Biochemist: A tryptophan sits on one strand of this site, next to alternating asparagines and glycines. The target is a DUF5643 domain-containing protein from Bacillales, and the design is a 68-residue minibinder.

Target: MRFTVEKIKLTPITTNITTQMVLTDNSKFTLSPLAMSVGVDMFDDQGNKLNLINGNGWNATDGSVQTMDLRYHPFEAVPKTITLKPYVRLYEENQMGVYQLDENNEPKIQYIPELEVTLPIN

Starting binder: GILIKVYIYTDSLEIRYKKERDGEDDFGFYPFNIKGKTKEEIEEIIEEVVEEESKDEDEVEVIVYNNN

The two are predicted to dock like this:
């Protein structure tokens, strides 16, 4: 599986990215199940997380490619790099559709470190 | 049609949706910080997102997961 950034646009009001997730090995799996659990966190070169405004995406008909458009709050200053960390929500085992919670009563996420992308900006 | 899942936590609200039409599989998600917001303010946020995303759909299902 491969995660790529196809487009990035920094504006005074938003930071926008377009991403693709691609099955690369003729897998029998599809990307459709991720629609209700997937996300991407964005970090600057000092490790500060930018908050997501919202996102939307779509899956190719065969489920081999997932495209997402993601909108984050703007950077106050243009960073040297950004890091994108794809993740999934973790579900409770015996409660269909219910996310596991962390110690702060917030939904647990699991980063997928092999998909992490760091991009030079400046 | 559209399936909308609303997740309400202590300081966060997440709304996820999936739209299915003739084999297309479109989806989206909205995170909100709701620290210090009233129940009425949270309901207003939910209503606005649900209205916007469901306006062109022939069937709408909304599931609310309230963890408060």
């Amino acid at each position: 599986m491969r995660f790529t950034v196809e487009k990035i646009k920094l504006t005074p009001i938003t930071t926008n990215i377009t991403t693709q997730m691609v099955l690369t090995d003729n897998s029998k799996f599809t990307l459709s199940p991720l629609a209700m659990s997937v996300g991407v966190d964005m970090f600057d070169d000092q490790g500060n997380k930018l908050n997501l405004i919202n996102g939307n995406g779509w899956n190719a008909t065969d489920g081999s490619v997932q495209t997402m458009d993601l909108r984050y709050h703007p950077f106050e200053a243009v960073p040297k790099t950004i890091t994108l960390k794809p993740y999934v929500r973790l579900y409770e085992e015996n409660q269909m559709g219910v996310y596991q919670l962390d110690e702060n009563n917030e939904p647990k996420i699991q980063y997928i470190p092999e998909l992490e992308v760091t991009l030079p900006i400046n | 049609g559209i399936l909308i899942k609303v997740y309400i936590y202590t300081d966060s609200l997440e709304i996820r949706y999936k739209k299915e039409r003739d084999g297309e599989d479109d989806f989206g998600f909205y995170p909100f910080n709701i620290k210090g917001k009233t129940k009425e303010e949270i309901e207003e946020i939910i209503e606005e997102v649900v209205e916007e995303e469901s306006k062109d759909e022939d069937e709408v299902e909304v599931i609310v997961y309230n963890n408060n």

How should I read the comparisons?

Structural biologist: Every structure and effect on binding here is computed, so each is a plausible guess rather than a measurement. Each step mutates the best design so far, the incumbent, and is judged against it.

Biochemist: What do Y17R, P31G and Y65I do, on the binder's second, third and fourth strands?

Structural biologist: The predicted effect is negative. Binder Gly31 gains a backbone hydrogen bond with target Ile53 but gives up the proline's packing against target Leu52. Binder Ile65 hardly reaches target Gly97 and Val98, where the tyrosine rests, and position 17 stays peripheral. Lost packing may outweigh the new bond.

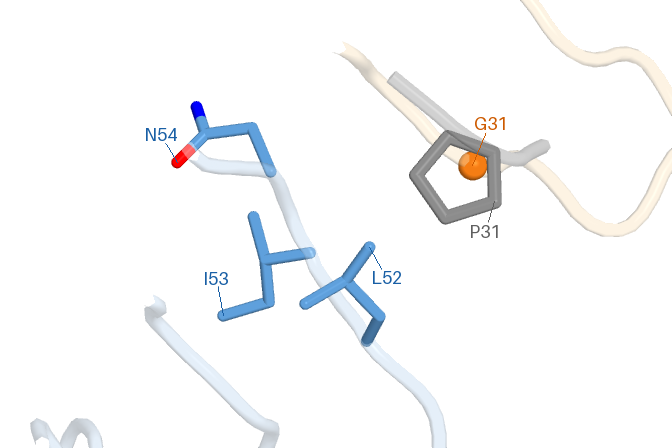
P31G beside target Leu52, Ile53 and Asn54, with the old side chain gray, the new residue orange and the target blue. Here and below, any dashes link polar atoms that lie close in one sampled model; the description keeps to bonds found in a majority of the models.

Biochemist: And R16W on the second strand, with P31T?

Structural biologist: Neutral in the prediction, so neither is kept. Binder Arg16 hydrogen-bonds to the backbone of target Ala35, Met36 and Val38, whereas tryptophan leans on target Pro33 and Ala35. Binder Thr31 replaces packing with hydrogen bonds to the backbone of target Leu52 and Ile53. The trades seem to balance.

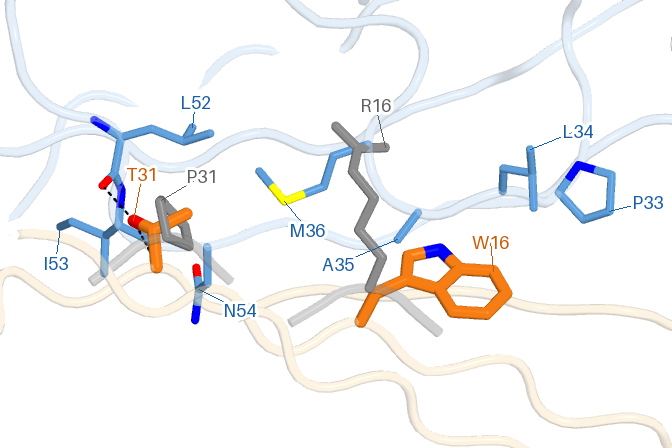
R16W and P31T with target Pro33, Ala35, Met36, Leu52 and Ile53.

Biochemist: What about E14P with Y30F?

Structural biologist: The predicted effect is strongly negative, and the binder cannot be placed reliably. In the incumbent, Glu14 forms a salt bridge with target Arg89, and Tyr30 lies against target Asn54. Proline removes that charge and may distort the second strand, though no trustworthy new contacts exist to confirm this.

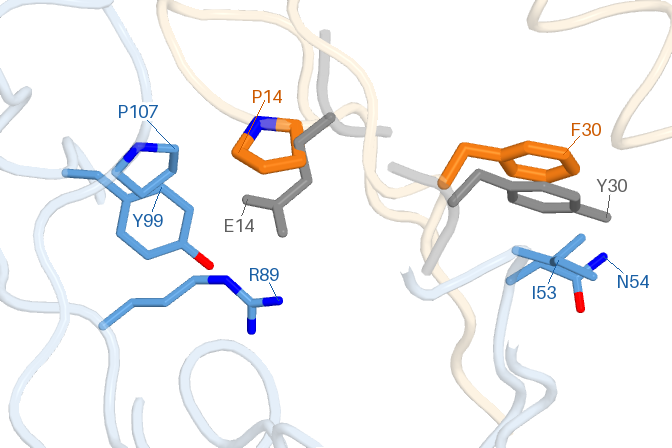
E14P and Y30F with target Asn54, Arg89 and Tyr99.

Biochemist: How does a step combining Y7R, D11N and Y30D fare?

Structural biologist: It comes out level, and the incumbent stays. On the binder's first strand, Arg7 keeps the tyrosine's contacts with target Gly97 and Tyr99, adding a hydrogen bond to the latter. Binder Asn11 removes a negative charge near target Glu106, but Asp30 largely lets go of target Asn54, perhaps cancelling any gain.

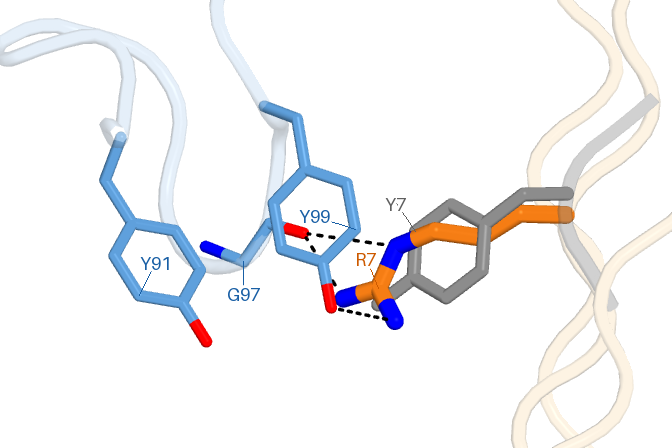
Y7R with target Tyr91, Gly97 and Tyr99.

Biochemist: Suppose D11N comes with its loop neighbor, T10N.

Structural biologist: Then the predicted effect is negative. Binder Thr10 hydrogen-bonds to target Asn105, while asparagine bonds to the backbone of target Asn104 instead. Farther away, binder Arg16 loses target Ser37 and Val38. Since D11N also appears in a neutral step, T10N is the likelier cause, but it isn't isolated.

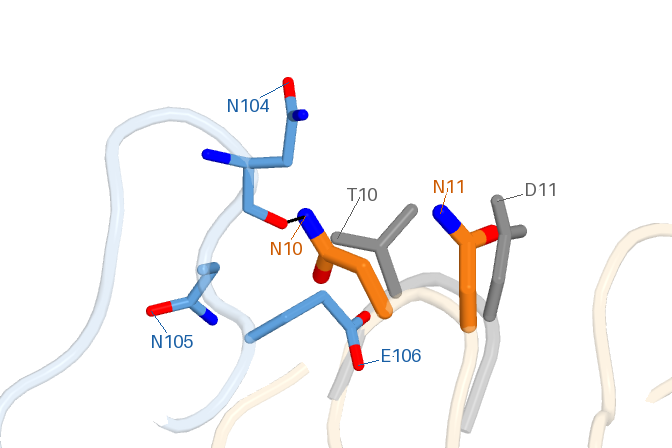
T10N and D11N with target Asn104, Asn105 and Glu106.

Biochemist: What happens with F27E on the third strand and N67D near the C-terminus?

Structural biologist: A large negative effect is predicted. Binder Phe27 nestles among target Ala35, Gly57, Trp58, Gln66 and Met68. Glutamate keeps the backbone bond to Gly57 and reaches target Pro33 and Asn59, but vacates that patch, which probably suits a ring better than a charge. Binder position 67 makes little contact either way.

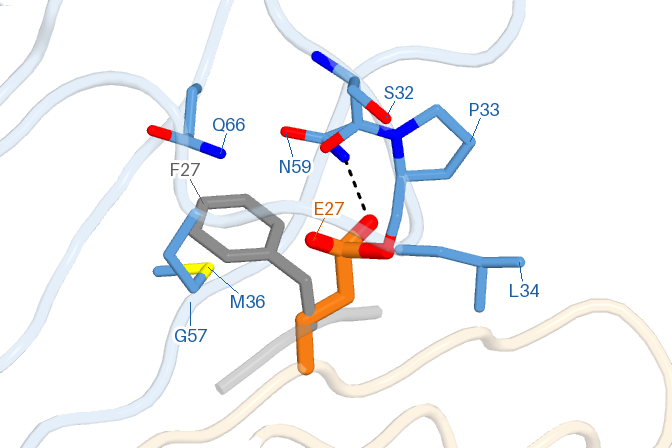
F27E with target Pro33, Gly57, Asn59 and Gln66.

Biochemist: And R16Q together with F29Y?

Structural biologist: That pair is negative in the prediction. Binder Gln16 bonds to target Tyr99 but drops the arginine's bonds to the target backbone. Binder Tyr29 still pairs with target Gly55, yet no longer meets target Met68. Its hydroxyl may fit poorly in these greasy surroundings, although either mutation could be responsible.

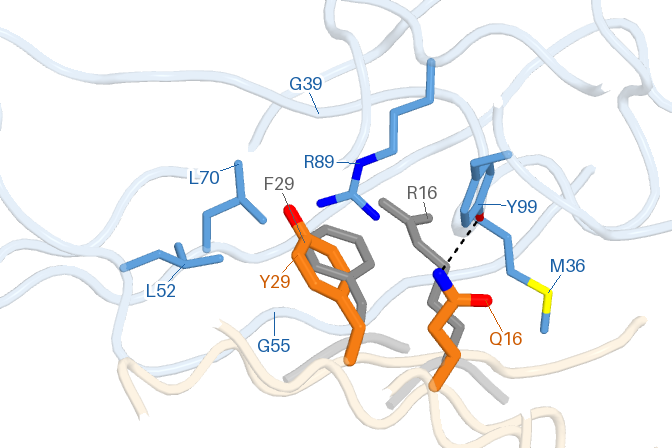
F29Y and R16Q with target Met36, Leu52, Gly55 and Tyr99.

Biochemist: What of D25P and F27N, both on the third strand?

Structural biologist: The predicted effect is sharply negative, with no dependable model of the complex. The incumbent's Asp25 and Phe27 pair backbone to backbone with target Asn59 and Gly57. Proline lacks an amide hydrogen and asparagine lacks the ring, so strand pairing and packing plausibly both suffer.

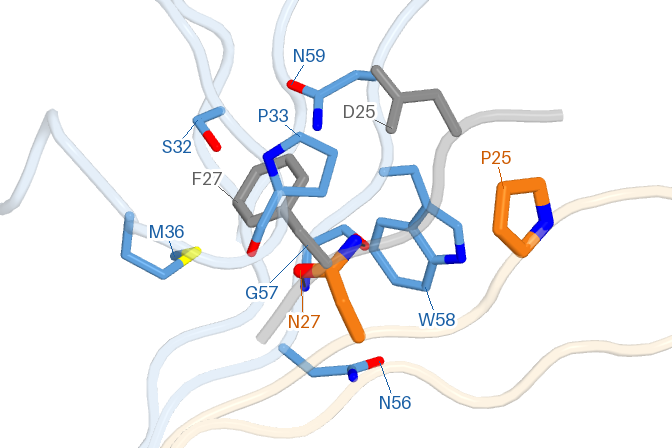
F27N and D25P with target Gly57, Trp58 and Asn59.

Biochemist: How about F27V, P31T and N67F?

Structural biologist: The predicted effect is positive, and this becomes the incumbent. The binder shifts, sliding its third strand two residues along the target's. Binder Val27 now pairs with target Asn59, and Thr31 with target Gly55. Binder Phe29 inherits Phe27's place over target Gly57, Trp58, Gln66 and Met68, which may explain why losing that ring is tolerable here. Binder Phe67, formerly a marginal asparagine, settles against target Leu101. The three mutations share the credit.

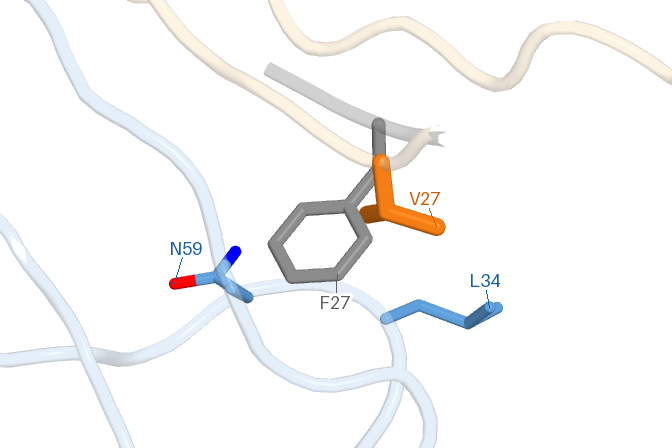
F27V with target Leu34 and Asn59, the old binder superimposed on the new pose.

Biochemist: From there, what do S12L, D25N and F29L do?

Structural biologist: Their predicted effect is strongly negative. Binder Leu29 holds the backbone bond with target Gly57 and touches target Met36, but loses the ring's broad footprint. Binder Leu12 swaps serine's hydrogen bonds with target Glu106 for contact with target Pro107. Both losses could matter, whereas binder position 25 is already at the fringe.

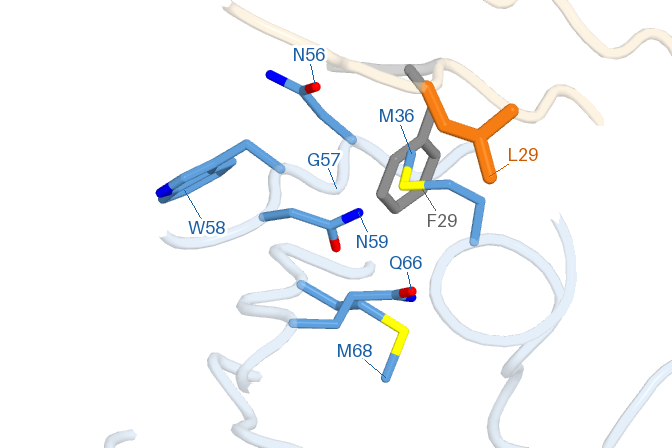
F29L with target Met36, Gly57, Trp58, Gln66 and Met68.

Biochemist: And F29V with N33Y?

Structural biologist: Again the prediction is heavily negative. Binder Val29 reaches only target Met36 and Gly57, and seems too short to cover the patch. Farther along the strand, binder Tyr33 retains backbone pairing with target Ile53 but forfeits the asparagine's hydrogen bond to the backbone of target Leu52.

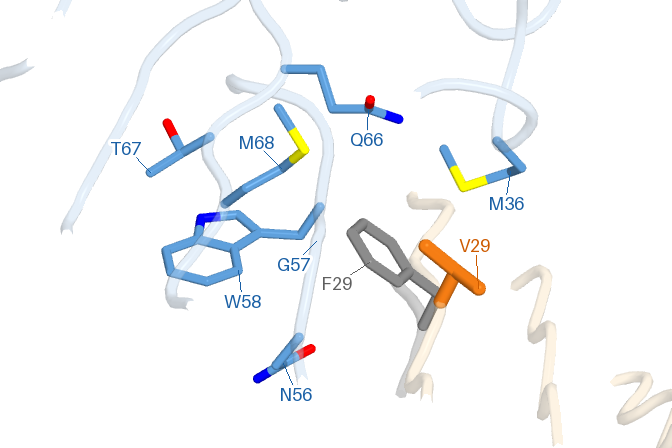
F29V with target Met36, Asn56, Gly57 and Trp58.

Biochemist: What does R16W do in this pose, alongside D26L?

Structural biologist: Together they have a positive predicted effect, and both are carried forward. Binder Trp16 lies against target Pro33 and Ala35, giving up arginine's bonds to target Gly97 and Tyr99. The shift has already cost arginine its bonds to target Ala35 and Met36, so replacing it may be cheaper now. Binder Leu26 only grazes target Trp58, where aspartate has no stable contact, but it could contribute too.

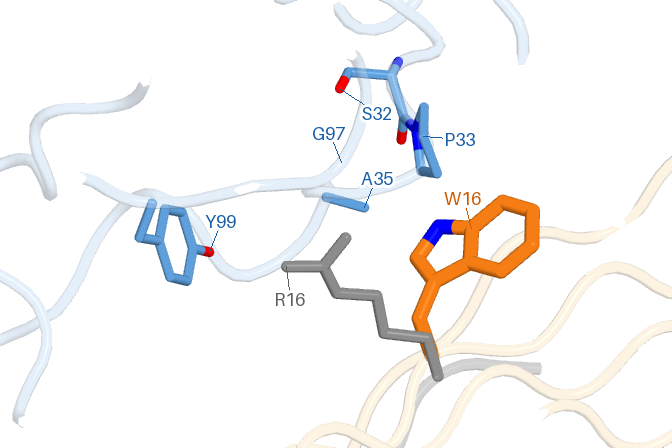
R16W with target Pro33, Ala35, Gly97 and Tyr99.

Biochemist: What about K5F on the first strand, with E14M?

Structural biologist: Essentially no change is predicted, so neither stays. Binder Phe5 finds target Pro33, whereas the lysine has no lasting partner. Binder Met14 exchanges the salt bridge to target Arg89 and a hydrogen bond to target Tyr99 for packing against both and target Met36. Nonpolar contact apparently compensates for the polar losses.

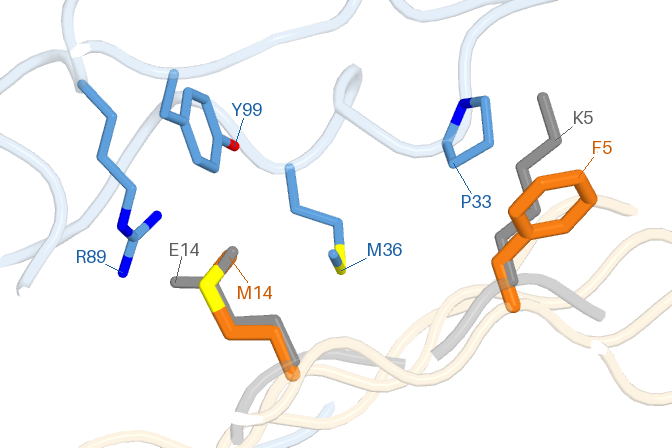
E14M and K5F with target Pro33, Met36, Arg89 and Tyr99.

Biochemist: How do Y9F, T10N and F29I compare?

Structural biologist: Their predicted effect is negative. Binder Phe9 preserves the tyrosine's contacts with target Tyr99, Leu101 and Pro107. However, binder Asn10 loses backbone pairing with target Asn105, and Ile29 covers only target Met36 and Gly57. Those two mutations look the likelier causes.

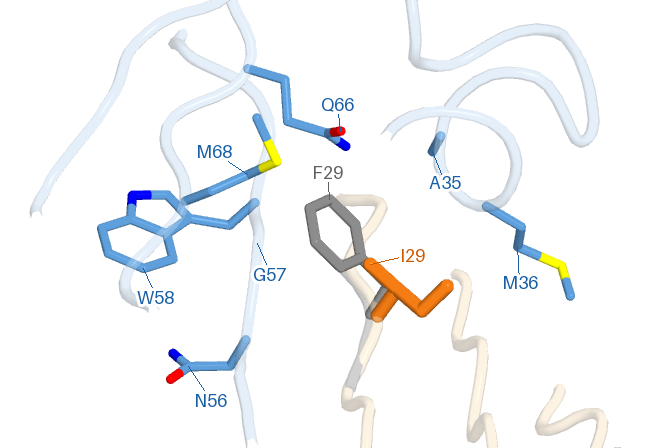
F29I with target Met36, Gly57, Gln66 and Met68.

Biochemist: And a step with T10H and V27Y?

Structural biologist: The predicted effect is neutral, leaving the incumbent in place. Binder His10 keeps its backbone bonds to target Asn105 and Glu106 but loses target Asn104. Binder Tyr27 stays paired with target Asn59 and spreads onto target Pro33, Leu34 and Thr61. The contacts don't settle why that extra reach brings no net gain.

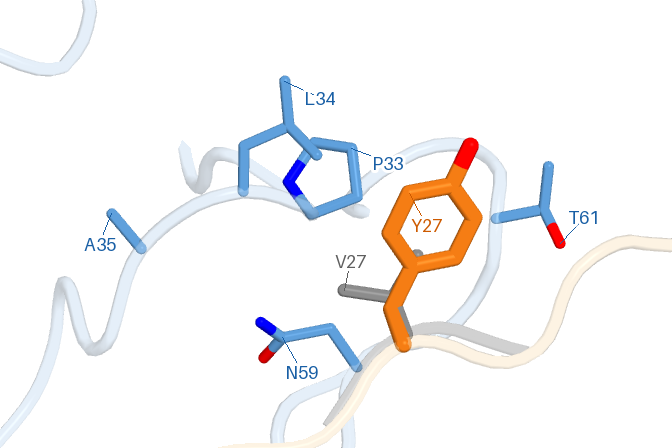
V27Y with target Pro33, Leu34, Asn59 and Thr61.

Biochemist: What follows from Y9P and F29A?

Structural biologist: A strongly negative predicted effect. Binder Ala29 retains just the backbone bond with target Gly57, suggesting that strand pairing cannot stand in for the ring. Binder Pro9 also abandons target Tyr99 and Leu101, touching target Glu106 and Pro107, so the damage may come from both sites.

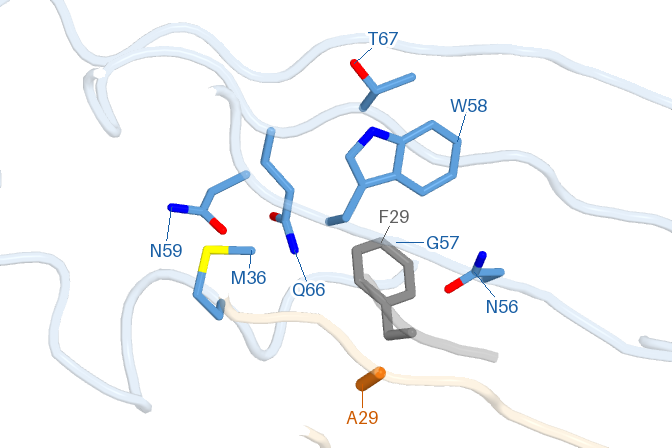
F29A with target Asn56, Gly57, Trp58 and Gln66.

Biochemist: And the neighboring mutations Y30W and T31V?

Structural biologist: The prediction is positive, and both are kept. Binder Trp30 rests on target Asn56, as the tyrosine does. Binder Val31 keeps threonine's contacts with target Met36 and Gly55 and adds target Leu52. A methyl in place of a hydroxyl plausibly suits those nonpolar neighbors, though the larger ring may also help.

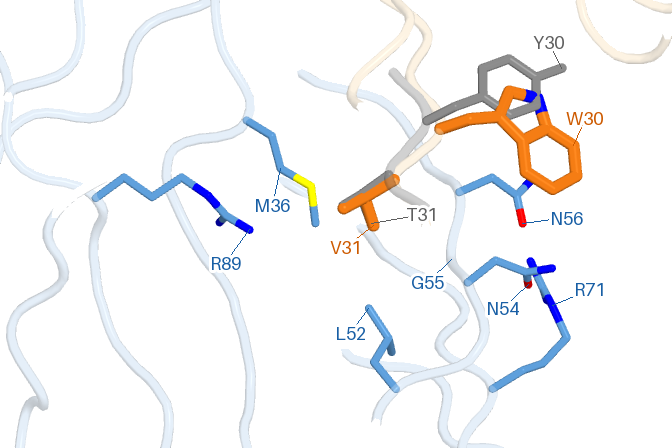
T31V and Y30W with target Met36, Leu52, Gly55 and Asn56.

Biochemist: Which design is best overall?

Structural biologist: This incumbent, which differs from the start by R16W, D26L, F27V, Y30W, P31V and N67F. The combined predicted effect is strongly positive, and the interface is modelled with confidence.

Final binder: GILIKVYIYTDSLEIWYKKERDGEDLVGFWVFNIKGKTKEEIEEIIEEVVEEESKDEDEVEVIVYNFN

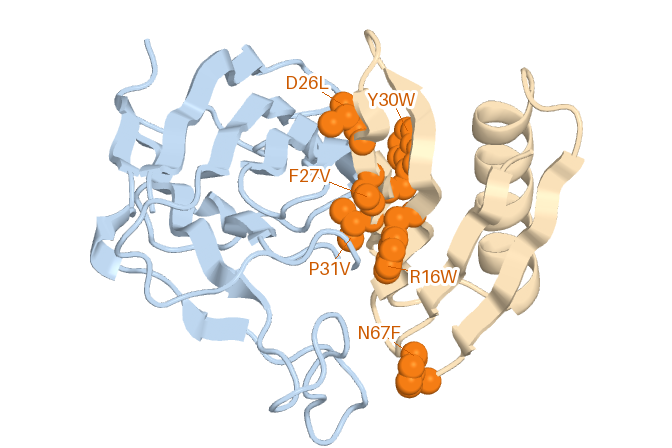
The final complex, with the target pale blue, the binder pale orange and side chains that differ from the start as orange spheres.

Biochemist: So what does this target want from a binder?

Structural biologist: The predictions favor a strand paired with the target's own, with binder positions 27, 29, 31 and 33 bonded to target Asn59, Gly57, Gly55 and Ile53 respectively. At its center they favor phenylalanine over target Gly57, whose missing side chain presumably leaves room for a ring. Around it, the best combination has valines at binder positions 27 and 31, leucine at 26, tryptophans at 16 and 30, and asparagine at 33 to bond with the target backbone.

Along the target loop from Tyr99 to Pro107, the favored design places aromatics at binder positions 9 and 67 and small hydrogen-bonding residues at 10 and 12. Binder Glu14 pairs with target Arg89, though that charge appears replaceable.

The predictions disfavor leaving a small, aliphatic or charged residue over target Gly57, introducing proline into the contacting strands or loop, and putting asparagine at binder position 10. Each of those mutations comes with others, so these lessons are inferences from recurring patterns.